Scientist: The target is the Virus D5 protein-like sequence from unclassified Butyrivibrio, possibly a single domain of that protein.

Target: MDFFESDGYIVFDENAITTTKYLYEAYRRWGEDNLVKIRSESSFSKEVRQRADKLGITYMKNASIEGKSTQGYKGIYAKHIMIMLLMPWEYK

Starting minibinder: DRESLEEELETMVRYLHIYANNPKKAVKKVIKPIKKMSSEDRKRVIKPLLFIAKDVQSDRLEKELEKLLQ

A model of the two together, with the target as the first chain:
């Protein structure tokens, strides 16, 4: 089961930037929803960076979001949190 | 109805990510469509957007969304 081929959790867009933590949260949700054993954040990050060229994403150790520097990925963003908050059965 | 609202919300989330390093533009792109929504529709989209605003660390967006929550 490949998280990056899932259609409910991520969107590929060459201009998008998202934080590494936000993408990991989408991955964790995907694993929980699909009953898949999830990797640690460090292991997940290593896999993303190894596959970055094939996926069309770029790791950014200093992505700038509203004047704050954080680790991010360009080329992808997570939509899992929007679906959770919009659907009543997934509120938290 | 619900499908249309989800499309609007997905577009707003996309704008926040493609303009992540231009926060004034990102906020403008999100807020303008919300002002055109009914009060009921605004309430439905603002809560998820407030959560996302905190995740992308956009104090500007959070402030604007709170002004529209009423």
């Amino acid at each position: 089961m490949d998280f990056f081929e899932s259609d409910g959790y991520i969107v590929f867009d060459e201009n998008a930037i998202t934080t590494t933590k936000y993408l990991y949260e989408a991955y964790r949700r995907w694993g929980e929803d699909n009953l898949v054993k999830i990797r640690s954040e460090s292991s997940f990050s290593k896999e993303v960076r190894q596959r970055a060229d094939k996926l069309g994403i770029t790791y950014m150790k200093n992505a700038s979001i509203e004047g704050k520097s954080t680790q991010g990925y360009k080329g992808i963003y997570a939509k899992h949190i929007m679906i959770m908050l919009l659907m009543p059965w997934e509120y938290k | 109805d619900r499908e249309s609202l989800e499309e609007e919300l997905e577009t707003m989330v996309r704008y926040l990510h493609i303009y992540a390093n231009n926060p004034k533009k990102a906020v403008k792109k999100v807020i303008k469509p919300i002002k055109k929504m009914s009060s009921e529709d605004r309430k439905r989209v603002i809560k998820p957007l407030l959560f996302i605003a905190k995740d992308v660390q956009s104090d500007r967006l959070e402030k604007e969304l709170e002004k529209l929550l009423q």

All structures and binding effects here are inferred by computation, not measured.

Is the Ser58Arg variant of the binder worth pursuing for binding?

Colleague: Yes, it is predicted to bind better. In the loop after helix 3, Ser58 hydrogen-bonds to target Glu66, whereas the longer arginine lies against target Ile65. Binder Asp59 gains a salt bridge with target Lys68, though it also nears the like-charged Glu66, and Phe51 meets target His80. Arginine's reach may help seat this loop. The variant becomes the reference.

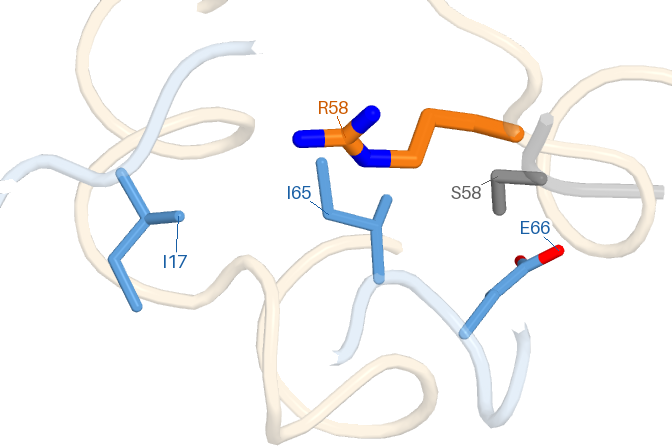
Ser58Arg near target Ile17, Ile65 and Glu66, with the old side chain gray, the new one orange and target residues blue. These views use one predicted model apiece and draw its polar contacts as dashes; the text follows the consensus of the predictions, so the two can differ.

Scientist: I'm thinking about Glu6Lys. Worth it?

Colleague: Not for binding; no change is expected. This helix 1 position trades contact with target Met87 for Ile83, while binder Arg2 picks up Met87. Both neighbours are nonpolar, which may be why reversing the charge matters little. The reference stays.

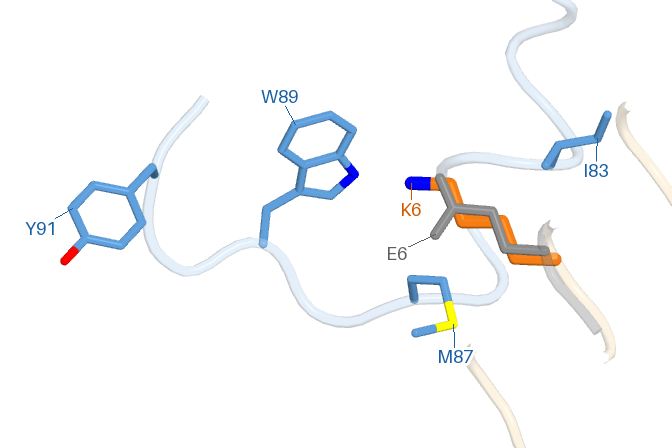
Glu6Lys with target Ile83, Met87, Trp89 and Tyr91.

Scientist: Where does Glu3Arg stand relative to the reference?

Colleague: Level with it in predicted binding, so it isn't kept. Neither residue makes lasting contact with the target from the start of helix 1. Binder Phe51 leaves target His80, at no apparent cost.

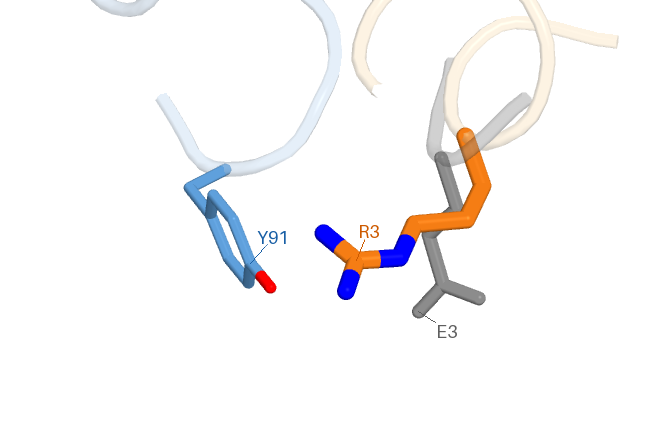
Glu3Arg with target Tyr91.

Scientist: Characterise the binding outcome of His17Ala.

Colleague: Impaired binding is predicted. His17, in helix 1, rests against target Tyr22 and Tyr77 and forms a backbone-to-backbone hydrogen bond with target Ile17. Alanine keeps that bond and Tyr77, and touches Ala16, but loses Tyr22. Binder Phe51 and Ile52 also lose contacts around target His80. The histidine side chain seems to supply a fit that the backbone bond alone cannot, so it stays.

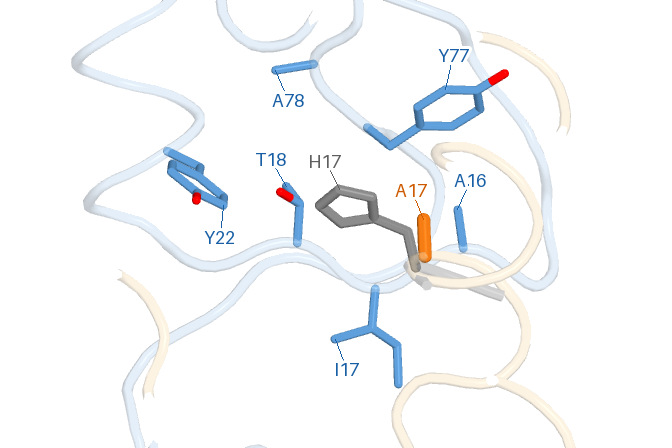
His17Ala with target Ala16, Ile17, Thr18, Tyr22 and Tyr77.

Scientist: What follows from His17Lys together with Phe51Met?

Colleague: Decline, and a large one in the prediction. The pair replaces the histidine and a helix 3 ring that sits against target His80 and Met82. No reliable binding arrangement emerges. Flexible chains may fill these sites less well than rings, but neither edit can be blamed individually, and neither is kept.

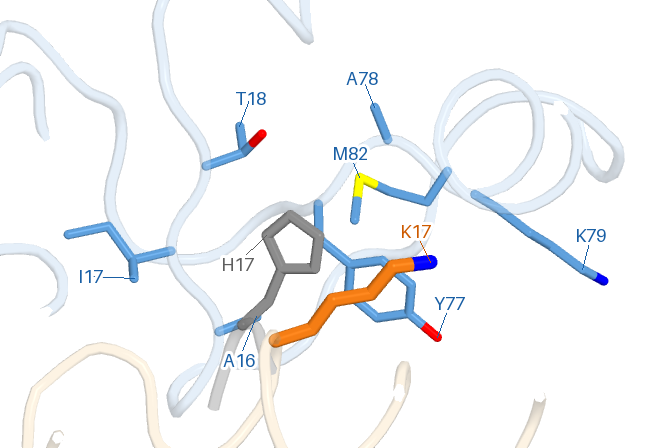
His17Lys with target Ala16, Ile17, Thr18 and Tyr77.

Scientist: Predict the consequence of Leu9Phe for target engagement.

Colleague: Probably much stronger engagement. Leu9, in helix 1, touches target Ile83, while phenylalanine lies against Met82 and Leu86, and the binder shifts on the target. Binder His17 gains contact with target Ala16 and a hydrogen bond to Thr18, and Ala20 meets target Ile17, although Phe51 and Ile52 give up some packing. The larger ring plausibly suits this greasy patch and seats the whole helix better. This is the new reference.

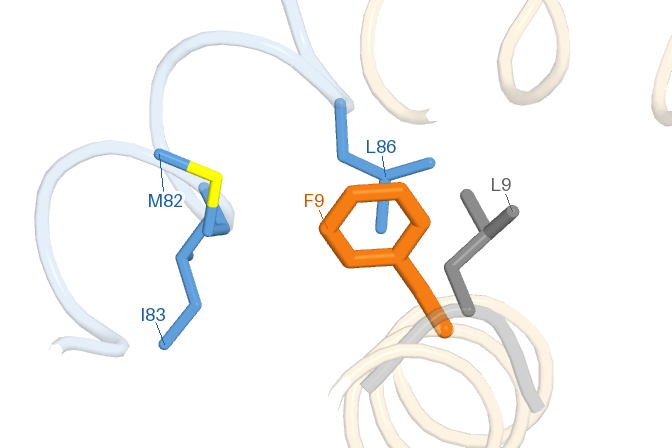
Leu9Phe with target Met82, Ile83 and Leu86.

Scientist: Is Asp55Gly combined with Arg60Lys worth pursuing?

Colleague: Yes, better binding is predicted. Asp55, in helix 3, has a salt bridge with target Lys21 and touches Tyr22, but sits near the like-charged Glu25. Glycine drops all that while keeping the backbone hydrogen bond to target Thr19. In helix 4, Lys60 preserves the backbone bond to target Glu66.

Binder Phe51 now reaches target Tyr22 and Val56 reaches Thr18, though His17 loses its hydrogen bond there. Removing the aspartate may relieve repulsion and make room, but the edits' contributions can't be separated. Both enter the reference.

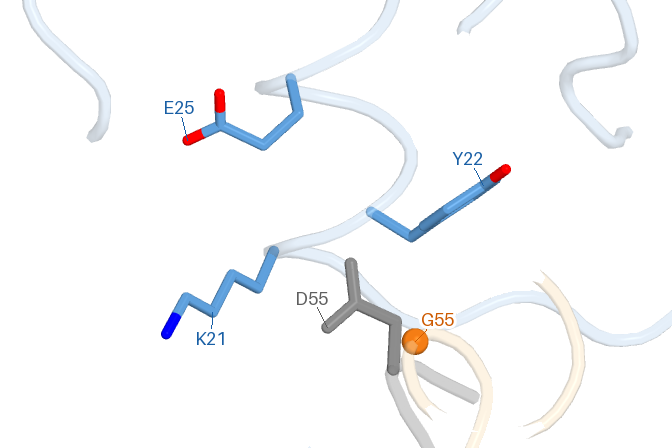
Asp55Gly with target Lys21, Tyr22 and Glu25.

Scientist: What about Phe51Lys? Worth it?

Colleague: Probably not; binding is predicted to fall sharply. Phe51 now nestles among target Tyr22, Ile81 and Met82, and with lysine the complex has no dependable placement. Putting a charge among these largely nonpolar groups is probably costly. The ring stays.

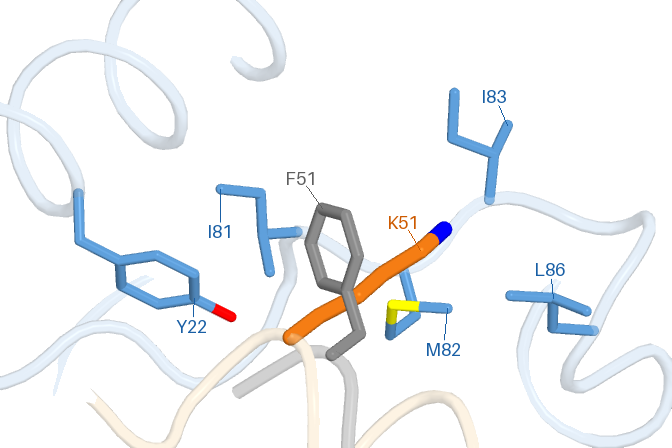
Phe51Lys, laid onto the reference pose, with target Tyr22, Ile81 and Met82.

Scientist: Where does His17Phe stand against the reference?

Colleague: Far behind in predicted binding, so it is dropped. Phenylalanine retains histidine's contacts with target Ala16, Thr18 and Tyr77 and the backbone bond to Ile17, and even adds Tyr22. However, binder Phe51 loses Tyr22 and Val56 loses Thr18. The bigger, nonpolar ring may crowd helix 3 away, so an extra local contact need not help the whole interface.

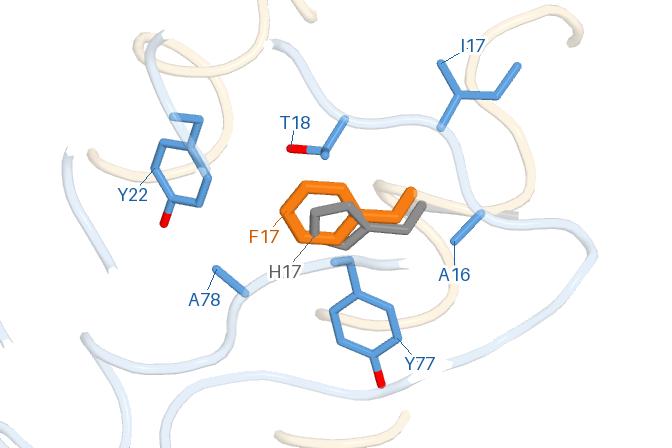
His17Phe with target Ala16, Ile17, Thr18, Tyr22 and Tyr77.

Scientist: How would you characterise Pro48Val?

Colleague: Severely impaired binding, by prediction. Pro48, in helix 3, sits against target Leu86, and the valine variant finds no convincing pose. Valine is also small and nonpolar, so proline's particular shape or its constraint on the backbone may be what counts. Proline stays.

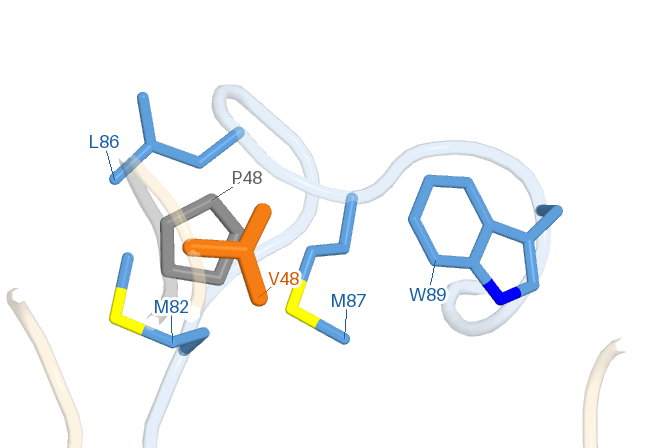
Pro48Val, laid onto the reference pose, with target Met82, Leu86, Met87 and Trp89.

Scientist: Give me a word for Arg14Phe with Lys60Glu.

Colleague: Decline, predicted to be steep. In helix 1, Arg14's salt bridge with target Asp13 gives way to a ring lying against Asp13 and Tyr77. Glu60 keeps the backbone bond to target Glu66 but puts one negative charge beside another. Either change could hurt, and new nonpolar contacts from binder Phe9 and Phe51 don't compensate. The reference stands.

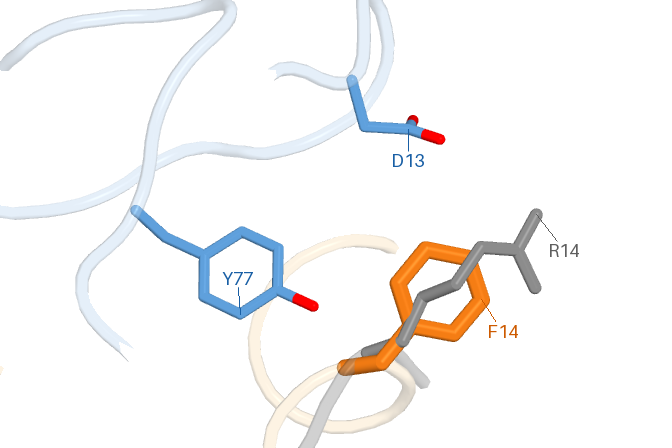
Arg14Phe with target Asp13 and Tyr77.

Scientist: What do you predict for engagement with Arg58Lys?

Colleague: Probably much weaker engagement. In the present reference, Arg58 hydrogen-bonds to the backbone of target Ile17, and the lysine variant can't be placed with confidence. Since serine also does less well here, arginine's length and broad hydrogen-bonding tip probably matter beyond its charge. It is retained.

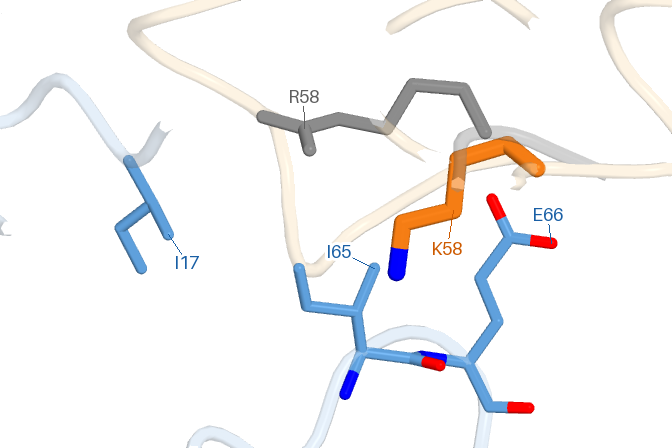
Arg58Lys, laid onto the reference pose, with target Ile17, Ile65 and Glu66.

Scientist: Is Pro48Leu worth pursuing?

Colleague: No, it is predicted to bind far worse. Leucine keeps target Leu86 and adds Met87, and binder Asn21 and Arg58 gain contacts around target Glu66. Yet His17 loses target Ala16 and Thr18, and Phe51 loses Tyr22. Together with the valine result, this suggests proline helps position the binder for contacts elsewhere. The edit is set aside.

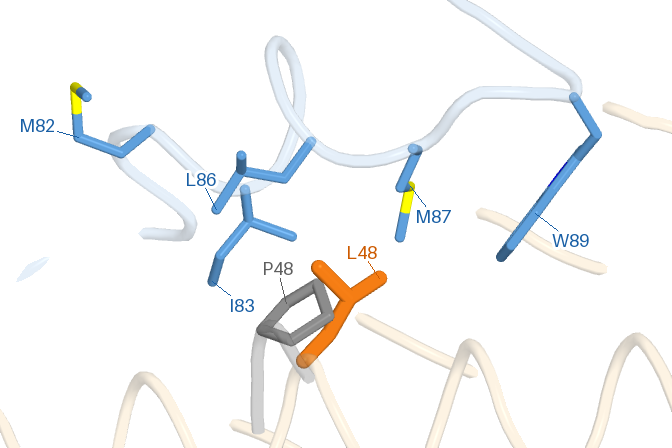
Pro48Leu with target Met82, Leu86, Met87 and Trp89.

Scientist: I'm considering Glu10Ala plus Gln57Arg. Worth it?

Colleague: Probably not; a large fall in binding is expected, with no trustworthy pose. Glu10, in helix 1, only grazes target Tyr77 and Lys79. Gln57, in the loop, hydrogen-bonds to the backbone of target Ile65 and Lys68 and touches Thr70. Losing that amide looks the likelier cause, but this trial doesn't isolate it. Neither edit is kept.

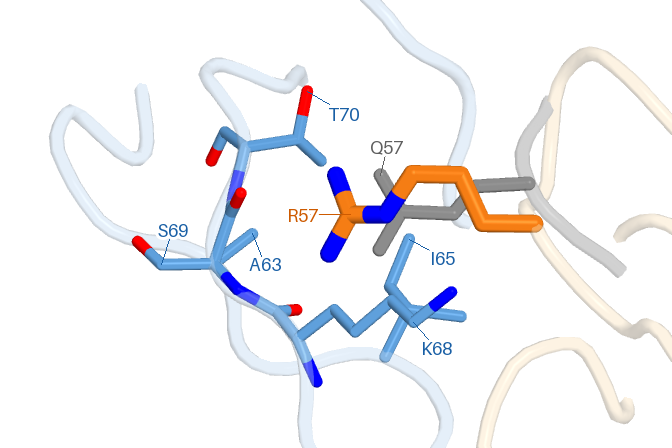
Gln57Arg, laid onto the reference pose, with target Ile65, Lys68 and Thr70.

Scientist: Where does Phe51Tyr fall relative to the reference?

Colleague: About level in predicted binding. Tyrosine stays against target Tyr22 and forms a hydrogen bond with Glu25, but leaves Ile81 and Met82. The polar gain may offset the lost packing, and unlike lysine, tyrosine preserves the aromatic ring. The reference keeps phenylalanine.

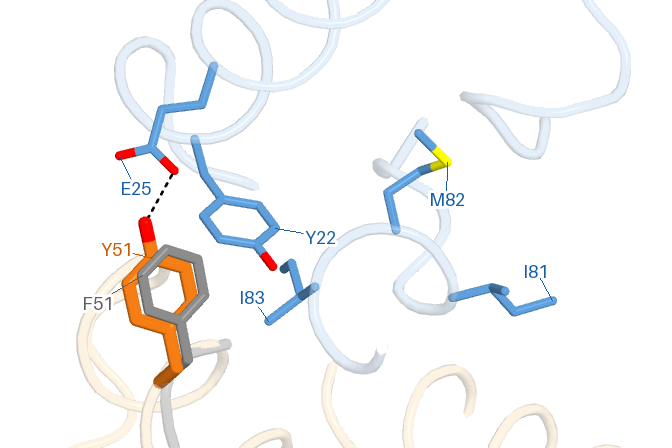
Phe51Tyr with target Tyr22, Glu25, Ile81 and Met82.

Scientist: Characterise the outcome of Ile52Leu.

Colleague: Predicted binding is impaired, so isoleucine stays. Both side chains touch target Tyr22 from helix 3. Binder Phe51 loses target Ile81, while Arg58 gains Ile65. The different branching may disturb the fit, but these contacts don't clearly explain the drop.

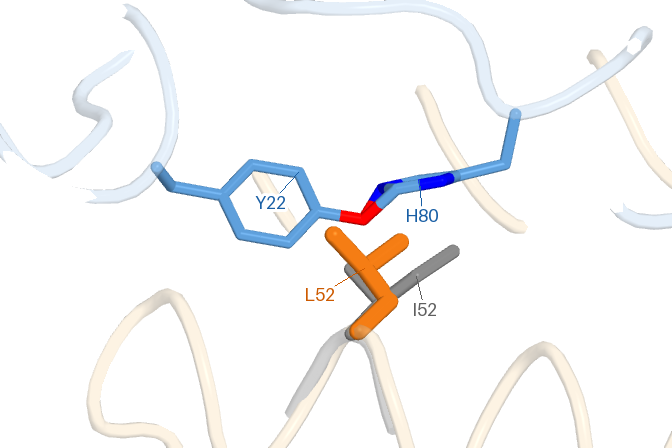
Ile52Leu with target Tyr22 and His80.

Scientist: And a word for Phe9Arg with Val56Ile?

Colleague: Decline, in the prediction. Phe9, by now against target Met87, becomes an arginine touching Ile83. In helix 3, Ile56 keeps valine's contacts with target Thr18 and Tyr22. Binder Ala20 moves from target Ile17 to Ile65 and Glu66, and Phe51 loses Ile81. Charge on the greasy patch or extra bulk at position 56 could be responsible. Both edits are left out.

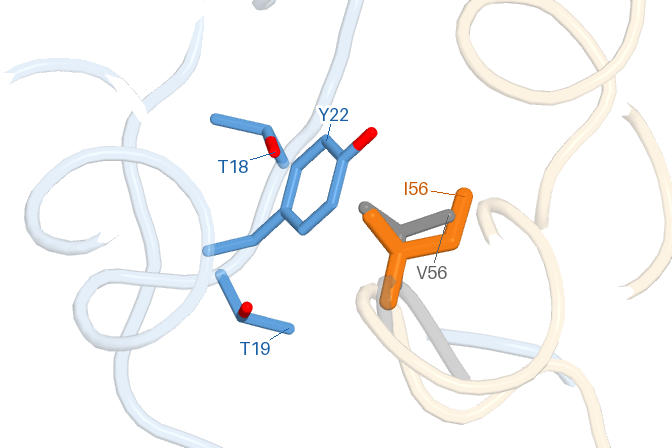
Val56Ile with target Thr18, Thr19 and Tyr22.

Scientist: Predict the effect of Glu6Met on engagement.

Colleague: Probably no change. Glu6 has no persistent target contact in this reference, whereas methionine reaches target Ile83 and Met87. Binder Arg2 adds a salt bridge with target Glu90, and Phe9 and Val13 gain packing. Those additions bring no evident benefit, which, with the lysine result, suggests a tolerant position. The reference is unchanged.

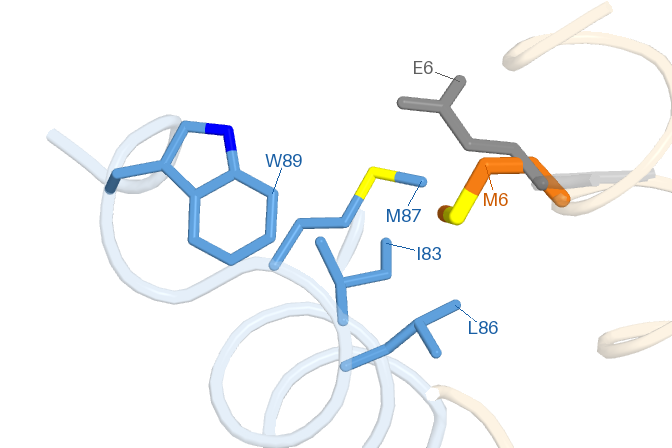
Glu6Met with target Ile83, Leu86, Met87 and Trp89.

Scientist: Is His17Asp worth pursuing for binding?

Colleague: No, much worse binding is predicted, and the pose is uncertain. Aspartate puts a short, charged group where histidine fits among target Ala16, Thr18 and Tyr77. Given the alanine and phenylalanine results, this site seems to need histidine's combination of size, flatness and polarity, so it stays.

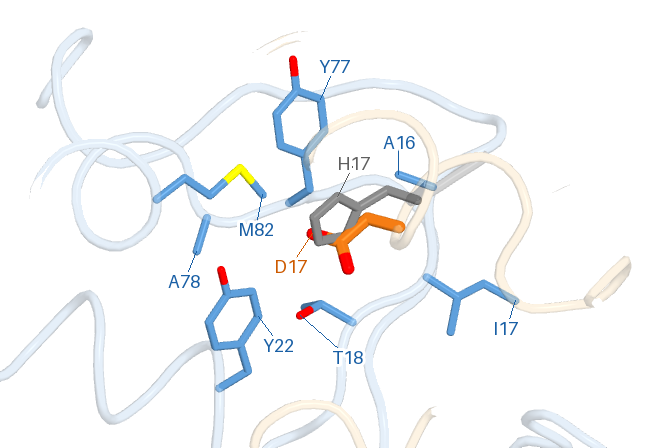
His17Asp with target Ala16, Ile17, Thr18, Tyr22 and Tyr77.

Scientist: Which design is best overall?

Colleague: The one carrying Ser58Arg, Leu9Phe, Asp55Gly and Arg60Lys. It is predicted to bind far better than the start, with a confidently modelled interface.

Its sequence: DRESLEEEFETMVRYLHIYANNPKKAVKKVIKPIKKMSSEDRKRVIKPLLFIAKGVQRDKLEKELEKLLQ

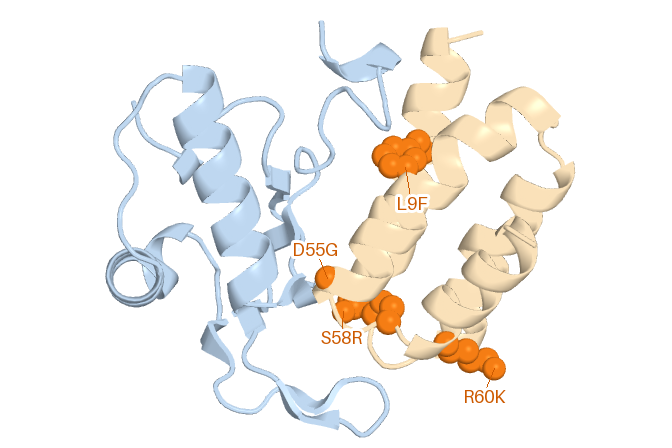
The final complex, with the target pale blue, the binder pale orange and side chains that differ from the start as orange spheres.

Scientist: So what does this target want from a binder?

Colleague: The predictions favor histidine at binder position 17, beside target Ala16, Thr18 and Tyr77, and phenylalanine at 9, by the nonpolar stretch from Met82 to Met87. On helix 3, they favor proline at 48 against target Leu86, and an aromatic ring at 51 and isoleucine at 52 against Tyr22. Arginine is preferred at 58, where it reaches the target's backbone.

Gly55 and Lys60 are supported only as a pair. Arg14, Val56 and Gln57 look worth keeping for their salt bridge, packing and hydrogen bonds respectively, though none is edited alone. Positions 3 and 6 appear tolerant.

The predictions argue against charge at 51, aspartate at 17 and, less certainly, acidic side chains facing target Glu25 or Glu66. They also discourage seemingly mild swaps at 48, 52 and 58, and bulk that adds a local contact while unseating others.